Designing a minibinder against a bacterial TonB C-terminal domain-containing protein

The starting design is an 87-residue minibinder that meets two surfaces of its target, a bacterial TonB C-terminal domain-containing protein. Its three strands and a loop lie along a helical stretch of the target, while its second and third helices rest against the target's strands.

Target sequence: MHLPGLVSLLLLSAPALAAEPAAQPPAPTSQAQDKAAFEAELQRNLEAIDKRVDSNTLLPCGNPPLRPVRISGEDLQFAPKRLARLYEDETTYMIRCTIKADGKATGCVMLKPGLGLDAKNVDTIKQWRFKPAMYKDTPVATTCTLFGALKPRPSN

Starting design: SEIEEKLKGYEVYVLRPNPEEDDSDPDKLREFRITLKKTDESGETILRMFLISVKNMDLAEMVGFQILRKLGYSAAESIYLMFQLYQ

Binder residues Y13, L15, T35, K37 and I46 gather around the target's F38, and salt bridges join binder R33 to target E41 and binder D58 to target R96. Every structure and binding outcome here comes from computational prediction rather than measurement. Each mutant is made from, and compared with, the best binder so far, called the working design.

Problem 1. What does I52Q do in the binder's third strand? Solution. It is predicted to impair binding severely. I52 has no stable contact with the target, yet the mutant cannot be placed reliably. Contacts do not explain this; a polar glutamine may disturb the binder's own packing.

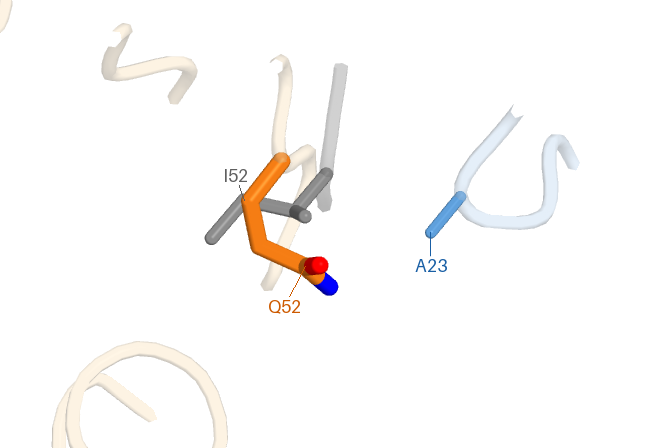
I52Q overlaid on the earlier pose, with the old side chain gray, the new one orange and target A23 blue. Here and below, any dashes link polar atoms that lie close in one sampled model; a bond that most other predictions lack is treated as absent in the text.

Problem 2. How does Y13V+M62Y fare? Solution. Predicted binding is far weaker, and the docking becomes uncertain. Y13, in the first strand, lies against target F38, L42, N63 and P64, while M62, in the second helix, meets target M94. Valine may leave a gap, or tyrosine may crowd its site, but the effects cannot be separated.

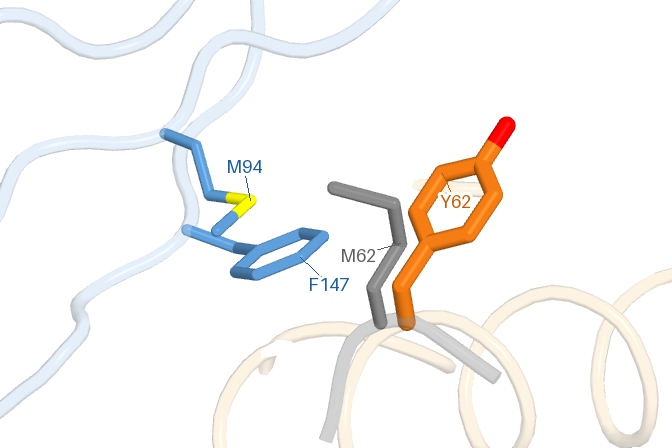
M62Y overlaid on the earlier pose, beside target M94 and F147.

Problem 3. What follows from I46R+I52Y, both in the third strand? Solution. The mutant is predicted to bind much more weakly, with no dependable placement. I46 normally nestles against target D34, K35 and F38, and a backbone hydrogen bond links it to target Q31. Arginine may suit that partly hydrophobic patch poorly, although the tyrosine could also be responsible.

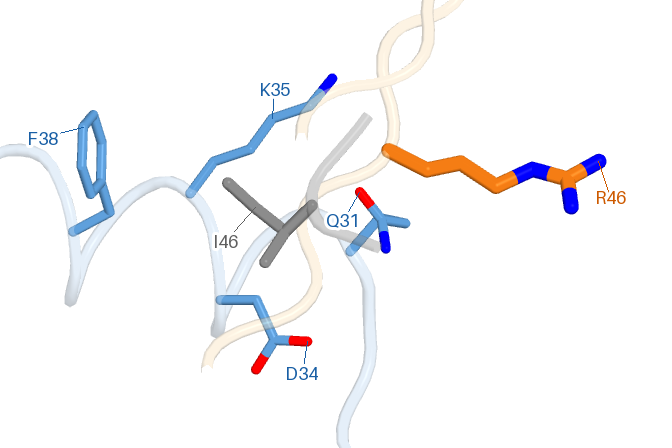
I46R overlaid on the earlier pose, with target Q31, D34, K35 and F38.

Problem 4. What about K37M+A75Y? Solution. Together they are predicted to impair binding greatly, and no clear arrangement emerges. K37, in the second strand, leans on target F38, whereas A75, in the third helix, has no lasting target contact. Either the lost charge or the added bulk could be at fault.

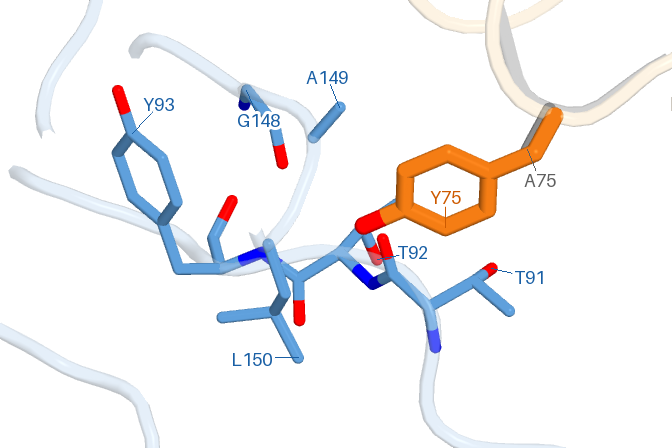
A75Y overlaid on the earlier pose, near target T92, Y93, G148 and A149.

Problem 5. Does V14I, in the first strand, change anything? Solution. Much weaker binding is predicted. V14 takes part in a backbone hydrogen bond with target N63, and the mutant's position is unresolved. Isoleucine offers the same backbone, so that contact does not explain the loss.

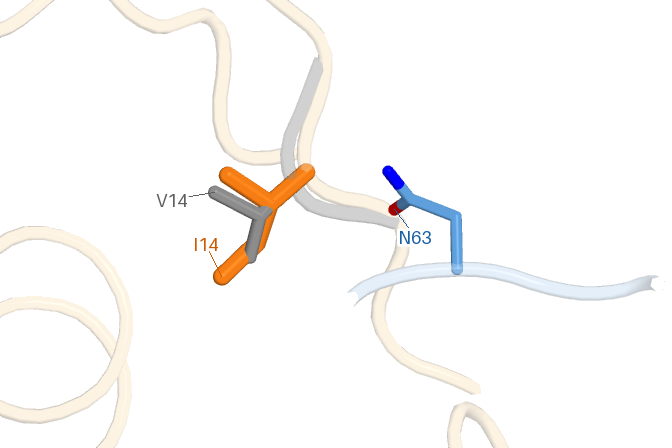
V14I overlaid on the earlier pose, next to target N63.

Problem 6. How does the third strand take M49I? Solution. This mutant is predicted to bind far more weakly. M49 rests against target D34, but with isoleucine there is no trustworthy complex to inspect. Perhaps a branched side chain cannot fit where flexible methionine does.

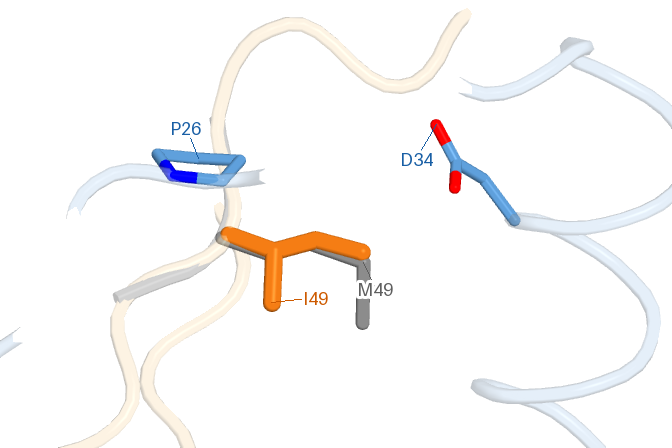
M49I overlaid on the earlier pose, with target P26 and D34.

Problem 7. What is the effect of R33D+F83L? Solution. The pair is predicted to impair binding sharply, leaving the placement in doubt. R33, in the second strand, forms the salt bridge to target E41, and F83, in the third helix, touches target T145. Aspartate would plausibly repel E41, though neither mutation is tested alone.

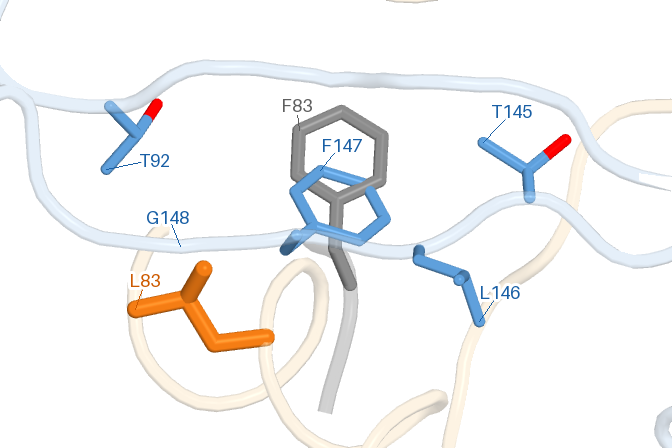
F83L among target T92, T145, L146, F147 and G148.

Problem 8. What happens with E61L in the second helix? Solution. It is predicted to improve binding. Glutamate only grazes target T145, whereas leucine settles against both T145 and F147, suggesting that this surface prefers a nonpolar partner. The binder also moves: its T45 and L47 gain backbone hydrogen bonds with target K35 and Q31, respectively. Binder K37 leaves target F38, and binder E44 parts from target K35 and the like-charged E39. E61L enters the working design.

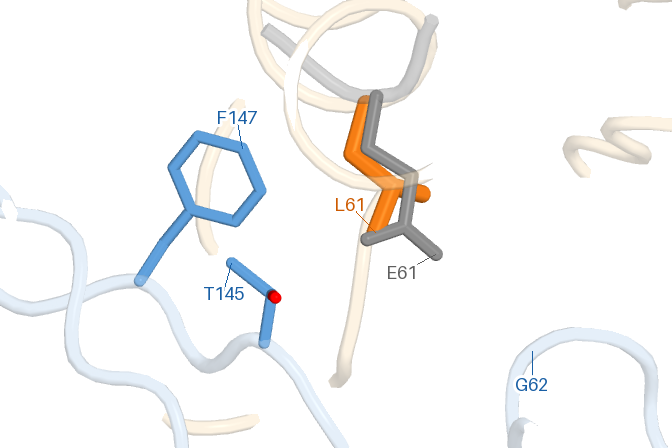
E61L beside target G62, T145 and F147.

Problem 9. Does the loop mutation E20D matter? Solution. Predicted binding is essentially unchanged, so the working design keeps E20. Both acids form a salt bridge with target K51, so charge seems to count for more than length. Contacts gained elsewhere, including binder I79 with target T92, bring no clear advantage.

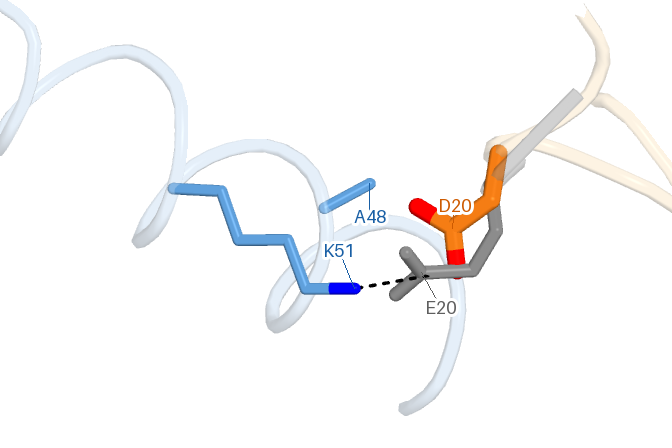
E20D with target A48 and K51.

Problem 10. What does R16H do, just after the first strand? Solution. It is predicted to weaken binding greatly. The loop residue R16 shares a backbone hydrogen bond with target N45, while the mutant finds no convincing position. A backbone contact alone does not explain why the side chain matters.

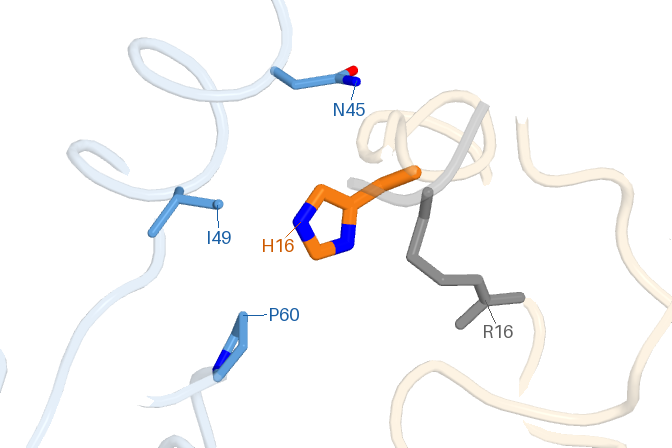
R16H near target N45, I49 and P60.

Problem 11. And P19D, in the same loop? Solution. The prediction is for far weaker binding, without a reliable docking. P19 sits against target R44, N45 and A48. Aspartate may sacrifice both that snug fit and the stiffness proline gives a loop.

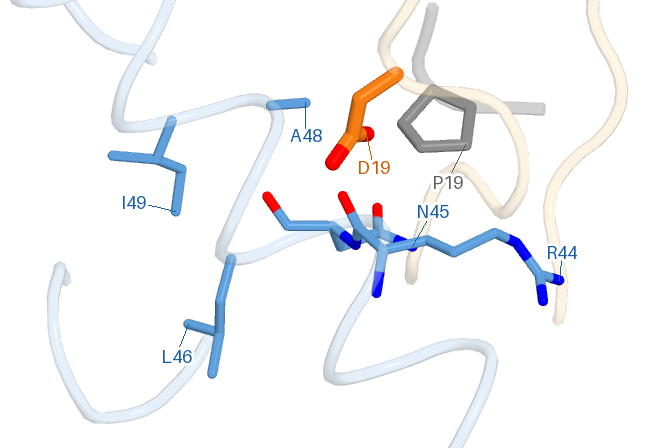
P19D overlaid on the earlier pose, by target R44, N45 and A48.

Problem 12. Where does R16K+L47G lead? Solution. This mutant is predicted to bind much more weakly. R16's hydrogen bond with target N45 disappears, as do the third-strand L47's contacts with target Q31, D34, K35 and F38. The binder repositions, also separating its P17 from target R44 and its L61 from target F147. Glycine may loosen the strand, but lysine may share the blame.

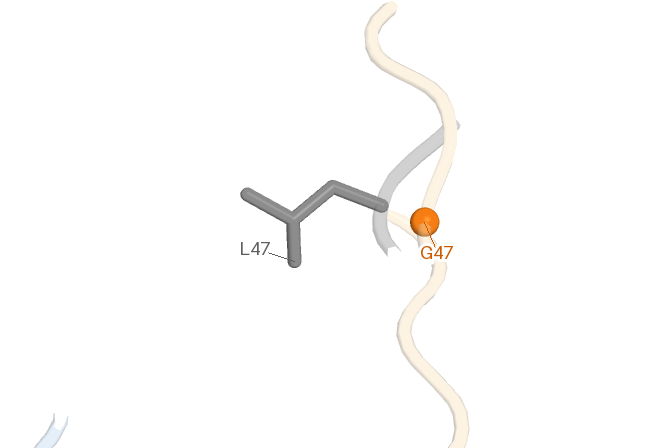
L47G, with the old binder overlaid on the new pose and no target residue near enough to draw.

Problem 13. How does F83N+L85A fare, in the third helix and the loop beyond? Solution. The mutant is predicted to bind far more tightly. Previously, F83 touches target T145 and F147, and L85 touches target L146. Now N83 stays against F147 and hydrogen-bonds to its backbone, while both new residues make backbone hydrogen bonds with target R67. As the binder resettles, its K37 regains target F38, though its V12 and V14 lose their bonds to target R67 and N63. Smaller side chains may allow a closer, more polar fit, but the credit belongs to the pair. Both join the working design.

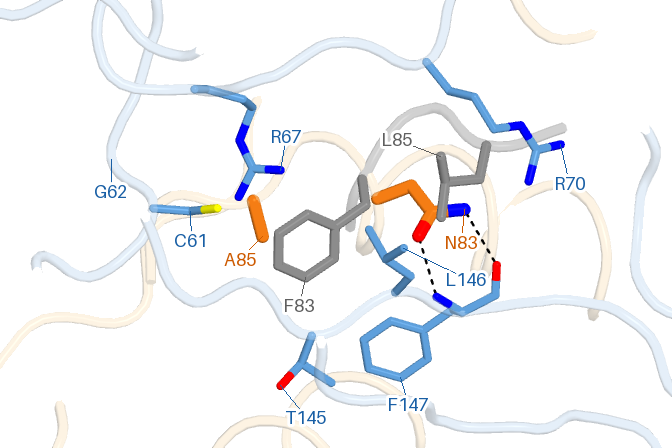
F83N+L85A with target R67, T145, L146 and F147.

Problem 14. What comes of I46T+Y86H? Solution. Binding is predicted to stay about level, and neither mutation is kept. T46 gives up isoleucine's contacts and merely brushes target Q31. In the final loop, H86 retains target G62 and N63 but loses L42, N45 and L46. New hydrogen bonds, binder T45 with target K35 and binder L47 with target Q31, may compensate.

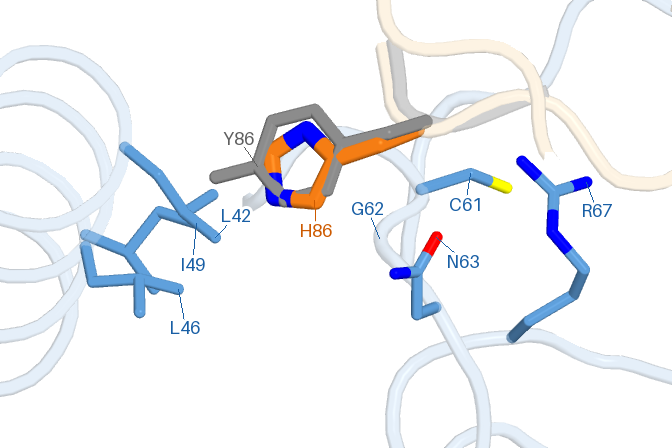
Y86H among target L42, L46, G62 and N63.

Problem 15. What does T45M do in the third strand? Solution. It makes little difference to predicted binding and is set aside. Either residue only skims target Q31 and K35, so a longer side chain apparently finds nothing more to grip.

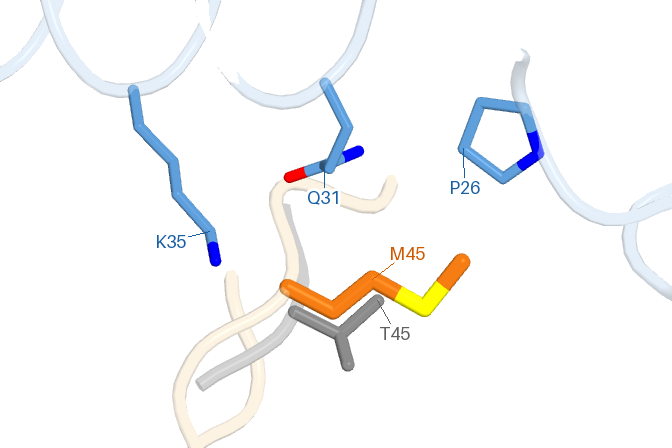
T45M near target P26, Q31 and K35.

Problem 16. How does the first strand take L15F? Solution. The mutant is predicted to bind about equally well, so L15 stays. Both side chains lie against target F38, E41, L42 and N45, suggesting room for either hydrophobic shape. Nearby, binder M49 reaches target F38, while binder R33 loses its packing against target E41.

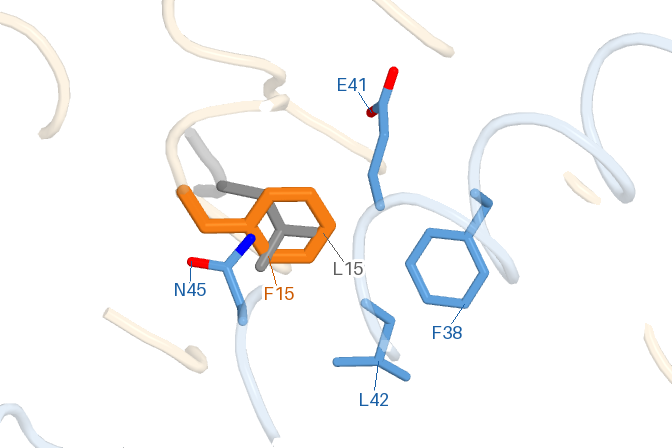
L15F against target F38, E41, L42 and N45.

The best design overall carries E61L+F83N+L85A. It is predicted to bind far more tightly than the start, through a confidently modelled interface.

Final design: SEIEEKLKGYEVYVLRPNPEEDDSDPDKLREFRITLKKTDESGETILRMFLISVKNMDLALMVGFQILRKLGYSAAESIYLMNQAYQ

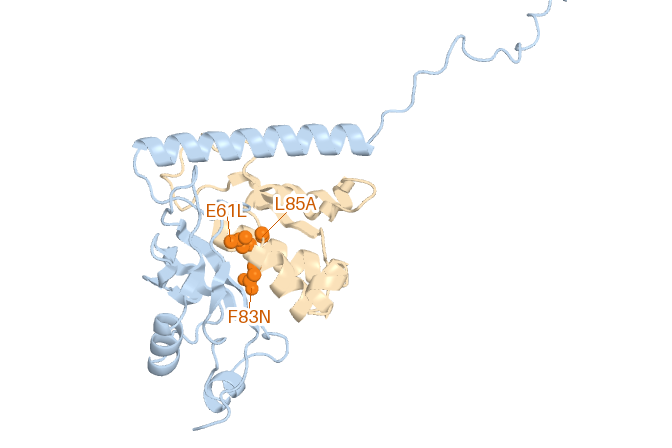
The final complex, with the target pale blue, the binder pale orange and the side chains changed from the start as orange spheres.

What, then, does this target want? Along its helical stretch around F38 and L42, the predictions favor aromatic or aliphatic binder residues such as Y13, L15 and I46, with phenylalanine also tolerated at position 15. They favor keeping binder P19, a positive residue at 33 opposite target E41, and an acid at 20 opposite target K51. Near target T145, F147 and R67, they favor nonpolar leucine at binder position 61 and hydrogen-bonding asparagine at 83 paired with small alanine at 85.

The predictions discourage a polar residue at binder position 52, an acid at 19, and even the mild-looking V14I, R16H and M49I. Shrinking binder Y13 or L47, reversing the charge at 33, putting arginine at 46 and enlarging A75 also look risky, though that evidence comes only from paired mutations.